# Fitting a helical minibinder to a PTS fructose IIA component

How do you grip a protein surface that mixes small nonpolar groups with hydroxyls, amides and charges? Every polar group you cover gives up water and needs a replacement partner, while small side chains offer little area to bury in return. That is the problem posed by this site on the PTS system fructose subfamily IIA component from Bacillota.

Target sequence: MKSFKRGCEFILEKENLPYIILLTHGNWGQELIKSAEMICGTLKNVYAFPLQPAQSTNDYMVNIESVVKTAPKGSIIIADLFRGTTSNIAAAISAKYDVIALSGLNIAMLIEANEYRTKYKGEELSEKLIEKATENCKNIGKILRESKYLMK

Starting minibinder, 69 residues: SIIAMIRRRIRAFEGLVAWARDQLSDAQAAYAKSGSEHDRQIVSSLKQDLGVALAARQEFQDKLAVELS

Computed backbone of the complex, before any changes:
């Protein structure tokens, strides 16, 4: 039956859905998820790991590993900054587990990761997400000043 | 193969060790200039990051030695 088969395929796709794992200095990764859900609806299999000021790097990594160990192949870890503990731990996790690691987390990267995690994997997925996140960085003021829609 | 996989992981952690040392060196220079508690905490954090990378490299080096014995 098409409806039963579609139901089974939906359940399997949900269970195989690659994780998106956010590493941020402080709690803003959790708030970013909420904000992205305002735009694109419920995000499944997205986990935020805030790095706290007094937290040891090892304890931080152990907490992340407790989730990553169950992650499907093709899962994605995204650090907020290219340098520092979040990116170093993202790199360490990617060296130990079959996940890709990116930095430069923003709302566009999260939204695009949700869209593309089932369509691409590995290096191709990494490059696509970097491209999409970067495309979302615009000089709005310059665009408006140079737009024909501004009559003054 | 298992040996090839272990060697690949060792190379990855050698890269991470080098990258962590570079970050630490920059942070130590910044702390030497500022003396701030903020910069001291960054140095402390990066030292821990380096420690994680070194321990992981050692773990896989030990695994390689077992596989080659």

Nothing here is measured at the bench; all structures and effects on binding are computed predictions. Each mutant is built on and compared with the template, meaning the best design so far. The first template is the starting sequence, which has no reliable predicted placement on the target.

## Side chains along binder helices 1 and 2

The first mutant combines F13L in helix 1 with D49H in helix 2. With the template unplaced, neither Phe13 nor Asp49 has assignable partners. The pair is classed as affinity-reducing in the prediction. It shrinks a hydrophobic side chain and swaps a carboxylate for a ring, but the mutant has no dependable placement either, so contacts cannot explain the loss.

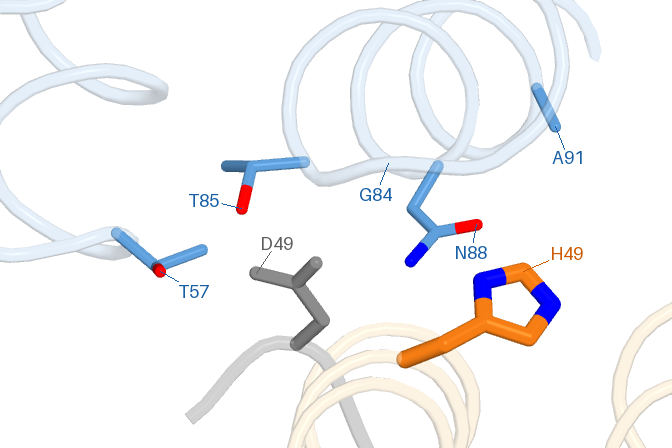
Binder D49H near target Thr57, Thr85 and Asn88, with the old side chain in gray, the new one in orange and target residues in blue. The close-ups each come from a single predicted structure, whose polar contacts are dashed; only those that persist from model to model count as bonds in the text.

Next come Q23F and D49N, again at positions without established contacts. Predicted binding after these substitutions is reduced, and the pose remains uncertain. Helix 1 trades an amide for an aromatic ring while helix 2 loses a charge but keeps its shape, and the two effects cannot be separated.

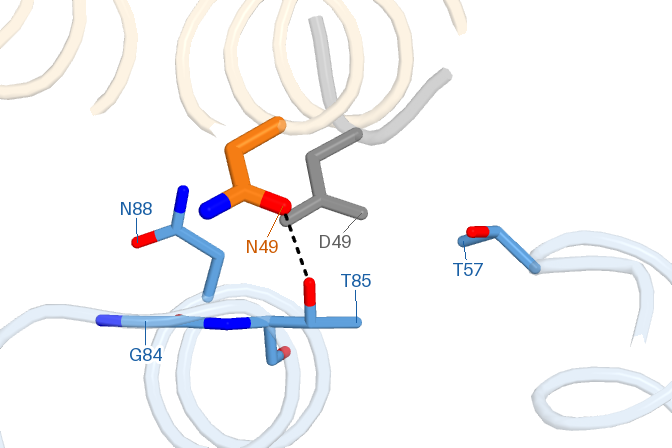
Binder D49N with target Thr57, Gly84, Thr85 and Asn88.

Q48E and L54Q both alter helix 2, where the partners of Gln48 and Leu54 are unknown. The modelled interaction is essentially undisturbed. An added charge and one less hydrophobic side chain leave the docking unresolved, and the template stays.

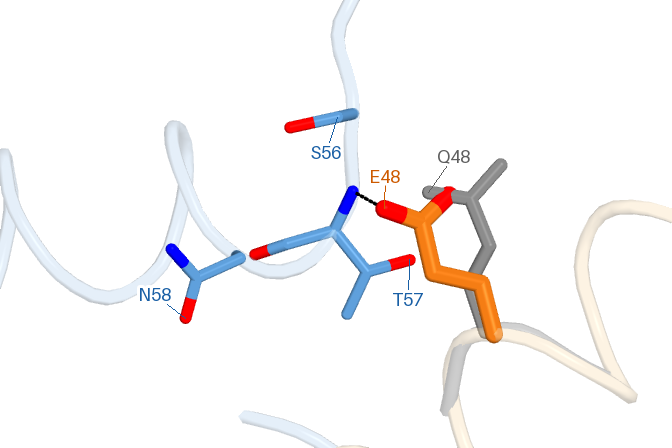
Binder Q48E with target Ser56, Thr57 and Asn58.

D22E and D26Y replace two helix 1 aspartates that have no defined partners. Against the target, they make for a worse predicted binder. One acid grows longer and the other becomes aromatic, but there is no trustworthy complex to show which matters.

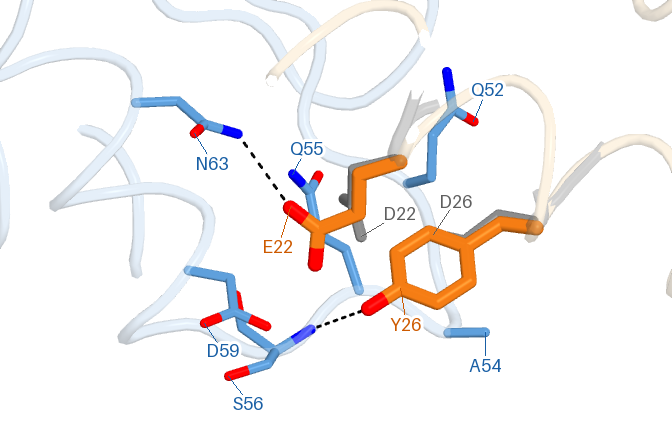
Binder D22E and D26Y near target Gln52, Gln55 and Asp59, with the template laid onto the mutant's pose.

Back on helix 2, S45Y and D49Q enlarge two short polar residues whose contacts are likewise undetermined. The computed classification is affinity-reducing. The extra bulk may be hard to accommodate, although with the mutant unplaced that is only a guess.

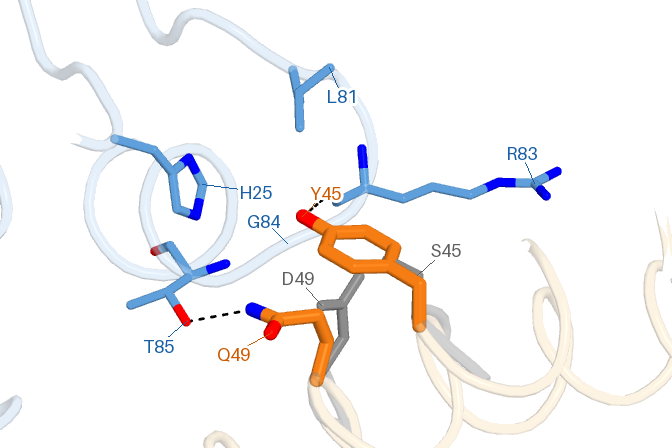
Binder D49Q and S45Y near target His25, Arg83 and Thr85, with the template superimposed on the mutant's pose.

R9L, Q48N, D49Y and V52E change both helices, still with no starting contacts to go on. Binding is expected to be reduced. No clear pose emerges, and any of the four, including the acid that replaces nonpolar Val52, could be responsible.

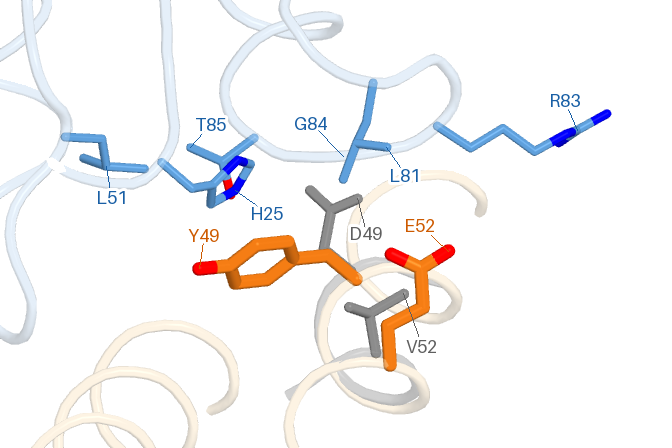
Binder D49Y and V52E near target His25, Leu81 and Arg83, with the template overlaid on the mutant's pose.

R9Y, L16Y, Q23D and L46Q put two tyrosines and an acid on helix 1 and an amide on helix 2. None of the old residues has a known partner. Due to this set, the predicted interaction is undermined. Replacing two leucines could disturb packing within the binder or against the target, but the placement is too uncertain to tell.

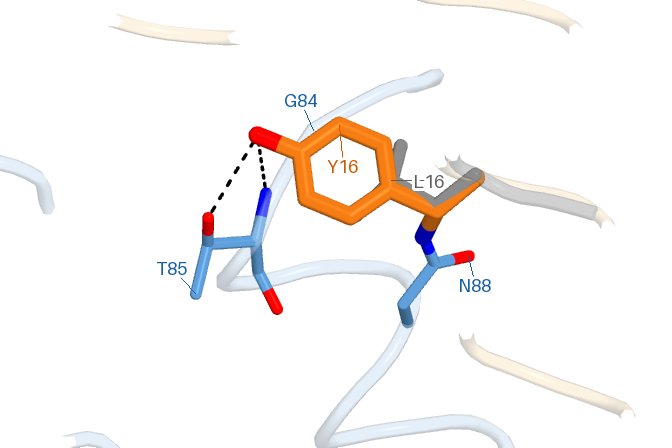
Binder L16Y near target Gly84, Thr85 and Asn88, with the template laid onto the mutant's pose.

Q23R, D26K, D49K and E59Y replace an amide and three acids, all without assigned contacts. They make for a worse binder in the model. The net charge becomes much more positive, which might be unfavorable near basic target residues, though no reliable pose backs that up.

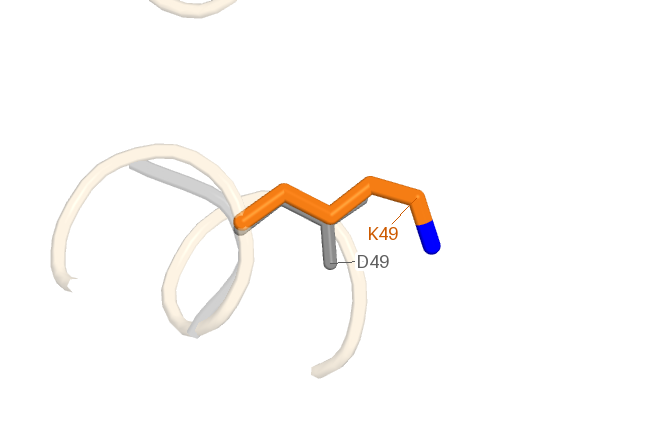
Binder D49K, with the template superimposed on the mutant's pose and no target residue close enough to draw.

## Helix 1 and the target's loops

R9K and W19S exchange one base for another and cut a large aromatic down to a small alcohol. Neither Arg9 nor Trp19 has defined contacts in the template. This mutant is classed as strongly affinity-enhancing in the prediction, and it becomes the template.

The binder now has a well-defined pose. Its Lys9 forms a salt bridge with target Asp98 and hydrogen bonds to the backbone of target Ala95 and Lys96. That is a sensible home for an ammonium group, since the end of a helix exposes carbonyl oxygens. Binder Ser19 makes no consistent target contact, so any benefit there may come from removing an obstructive tryptophan. The substitutions arrive together, and neither can take sole credit.

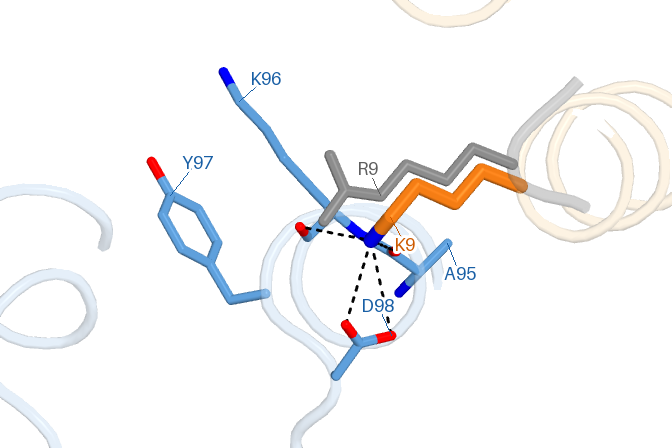
Binder R9K with target Ala95, Lys96, Tyr97 and Asp98.

Farther along helix 1, D22I and D26P replace two aspartates that both form salt bridges with target Arg83 in this template. Predicted binding afterward is sharply reduced, and the defined pose is lost. Neither new residue can pair with the arginine. Proline also lacks the backbone NH that a helix needs, so lost charge pairing and helix distortion are both plausible causes.

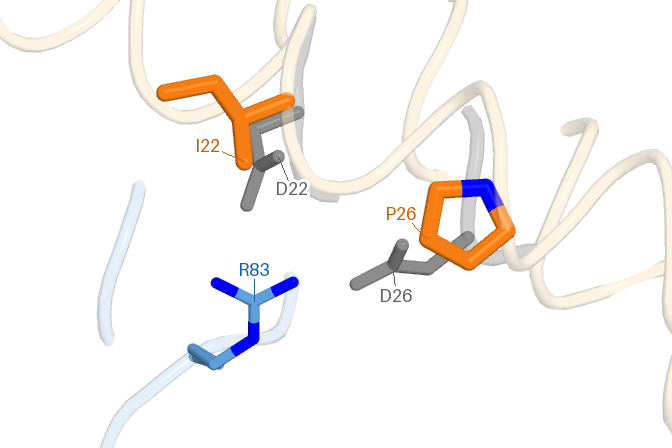
Binder D22I and D26P beside target Arg83, with the mutant laid onto the template's pose.

## The surface around target Asn88 and Ala92

Now take A12Y, F13E, L16H and S45Q. Binder Ala12 grazes target Ala95, Phe13 rests on target Ala92 and Ala95, Leu16 covers target Asn88, Ala91 and Ala92, and Ser45 hydrogen bonds to target Thr85. Due to these substitutions, the modelled interaction is severely undermined, and no dependable placement survives. Alanine methyl groups offer nothing to a carboxylate and no hydrogen bond to histidine, so a polarity mismatch is likely. Crowding at binder positions 12 and 45 may add to it.

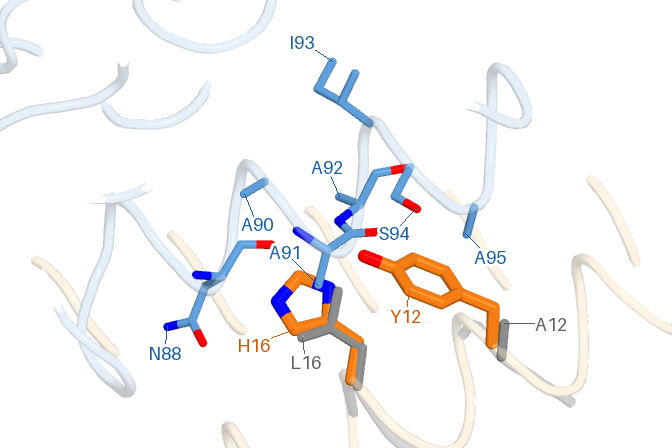
Binder L16H and A12Y near target Asn88, Ala91, Ala92 and Ala95, with the mutant overlaid on the template's pose.

Another mutant carries L16E, D22L, D26I and D49E. In the template, Leu16 lies on target Asn88 and the neighboring alanines, while Asp22 and Asp26 pair with target Arg83. Binder Asp49 hydrogen bonds to target Thr57, Thr85 and Asn88 and nestles against the latter two. The set makes for a far worse predicted binder, with no settled pose. It puts charge where there is nonpolar packing and hydrocarbon where there are salt bridges, which probably explains much of the loss. The extra methylene of Glu49 may also carry the acid past its partners.

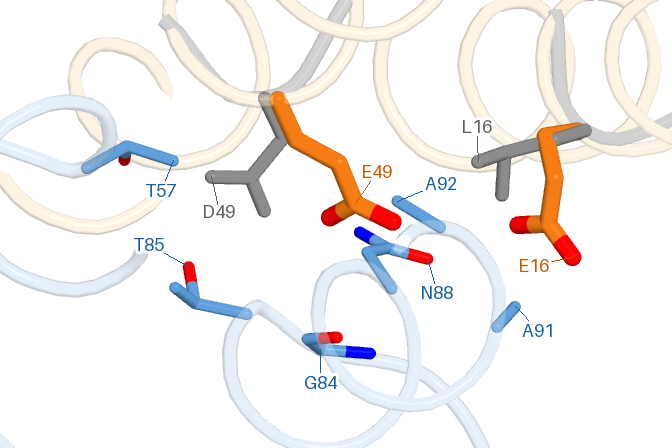
Binder D49E and L16E near target Thr57, Thr85, Asn88 and Ala92, with the mutant superimposed on the template's pose.

F13Q and Q48T replace the ring lying over target Ala92 and Ala95 and the amide that hydrogen bonds to the backbone of target Thr57. The computed classification is strongly affinity-reducing, and the docking becomes uncertain. Glutamine is presumably a poor cover for the alanines, and threonine may be too short to reach that backbone. Either could account for the drop.

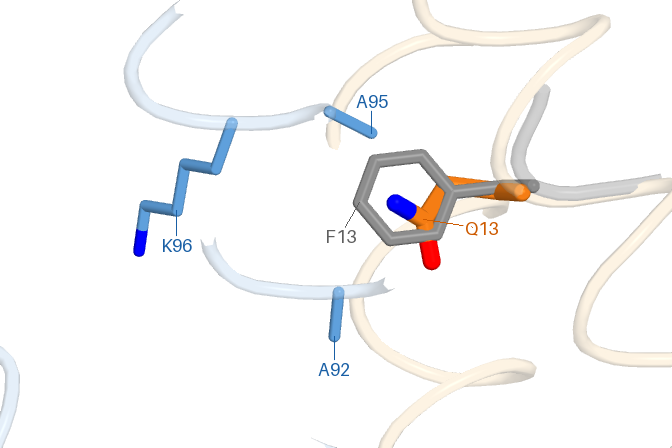
Binder F13Q near target Ala92, Ala95 and Lys96, with the mutant laid onto the template's pose.

L46V and D49G shorten two helix 2 residues. Leu46 only brushes target Asn88, whereas Asp49 bonds to target Thr57, Thr85 and Asn88. Binding after this pair is predicted to fall steeply, and the mutant cannot be placed with confidence. Glycine removes the hydrogen-bonding side chain and tends to loosen a helix, making it the likelier cause, although valine may contribute.

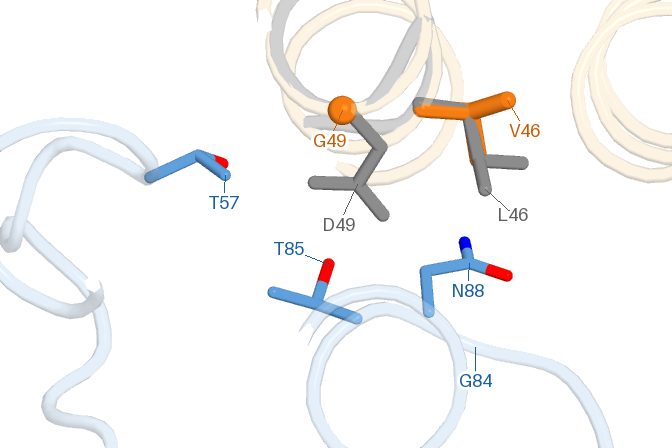
Binder D49G and L46V near target Thr57, Thr85 and Asn88, with the mutant overlaid on the template's pose.

## The region by target Arg83, Thr85 and Thr57

A20V and D22S sit close together on helix 1. Ala20 has no persistent target contact, and Asp22 forms a salt bridge with target Arg83. Due to these substitutions, the predicted interaction is reinforced, and both are carried into the template.

Binder Val20 now reaches target Asn88, while Ser22 just skims Arg83. On helix 2, binder Val52 also gains a contact with target Asn58. The valine at position 20 plausibly fills a small gap, and the lost salt bridge may be affordable because binder Asp26 is still there to pair with the arginine. The separate contributions are untested.

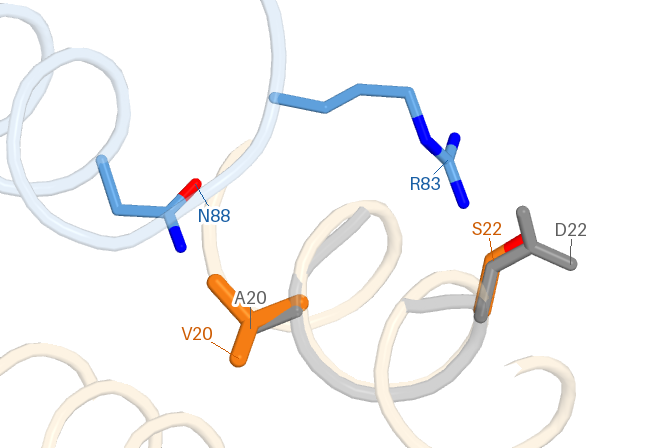
Binder D22S and A20V with target Arg83 and Asn88.

R21E, S45D, D49N and A56G are made on that template. Arg21 and Ala56 have no regular contact with the target, Ser45 hydrogen bonds to target Thr85, and Asp49 bonds to target Thr57, Thr85 and Asn88. Together the substitutions make for a better predicted binder, and all four are kept.

Binder Asn49 retains the same hydrogen-bond partners and still fits against Thr85 and Asn88. Asp45 gives up the serine's bond and only lightly contacts target Thr57 and Thr85, while Glu21 and Gly56 remain without steady partners. Binder Val52 leaves target Asn58 and gains packing against target Met61 and Ile89. Those better-matched nonpolar neighbors may explain the gain, but it cannot be traced to one substitution. Notice that D49N also appears, with Q23F, in an unfavorable mutant of the starting sequence, so a verdict on a combination need not apply to each member.

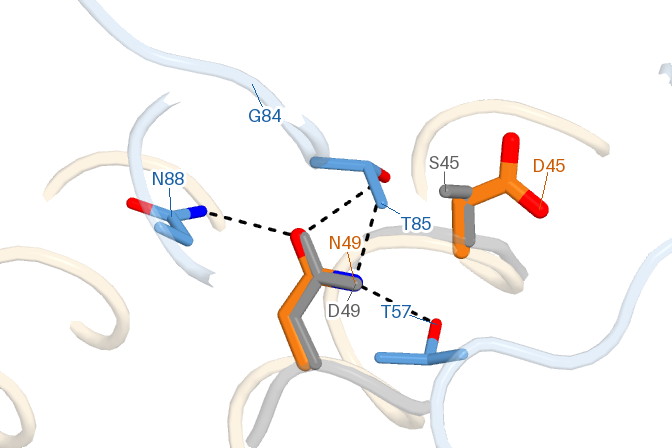
Binder D49N and S45D with target Thr57, Gly84, Thr85 and Asn88.

## The whole interface

The best design of the series carries R9K, W19S, A20V, R21E, D22S, S45D, D49N and A56G. It is predicted to bind far better than the start, with a confidently modelled interface.

Final sequence: SIIAMIRRKIRAFEGLVASVESQLSDAQAAYAKSGSEHDRQIVSDLKQNLGVALAGRQEFQDKLAVELS

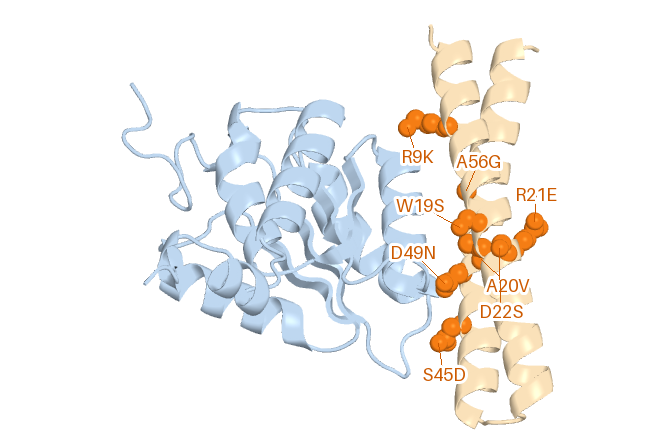
The final complex, with the target in pale blue, the binder in pale orange and side chains that differ from the start as orange spheres.

On binder helix 1, the predictions favor a nonpolar middle with a charge at each end. Lys9 meets target Asp98 and the nearby backbone, and Asp26 pairs with target Arg83. Between them, Phe13 and Leu16 cover the target's Ala91, Ala92 and Ala95, and Val20 leans on target Asn88. Binder Gln23 lies against target Arg83 and hydrogen bonds to target Asn88 and the Gly84 backbone. A small serine is enough at binder positions 19 and 22.

On helix 2, they favor a short hydrogen-bonding side chain, Asn or Asp, at position 49, facing target Thr57, Thr85 and Asn88. Beside it, binder Gln48 reaches the Thr57 backbone, and nonpolar Val52 sits against target Thr57, Met61 and Ile89. Binder Glu59 and Phe60 engage target Lys96 through a salt bridge and packing, respectively.

The cautions all come from combined substitutions, so treat them as inferences. The predictions argue against polar or charged residues at binder positions 13 and 16, a larger residue or glycine at 49, proline at 26, and removing both acids that face Arg83. They favor nonpolar cover over the target's alanines, compact polar partners for its threonines and Asn88, and complementary charges at the edges.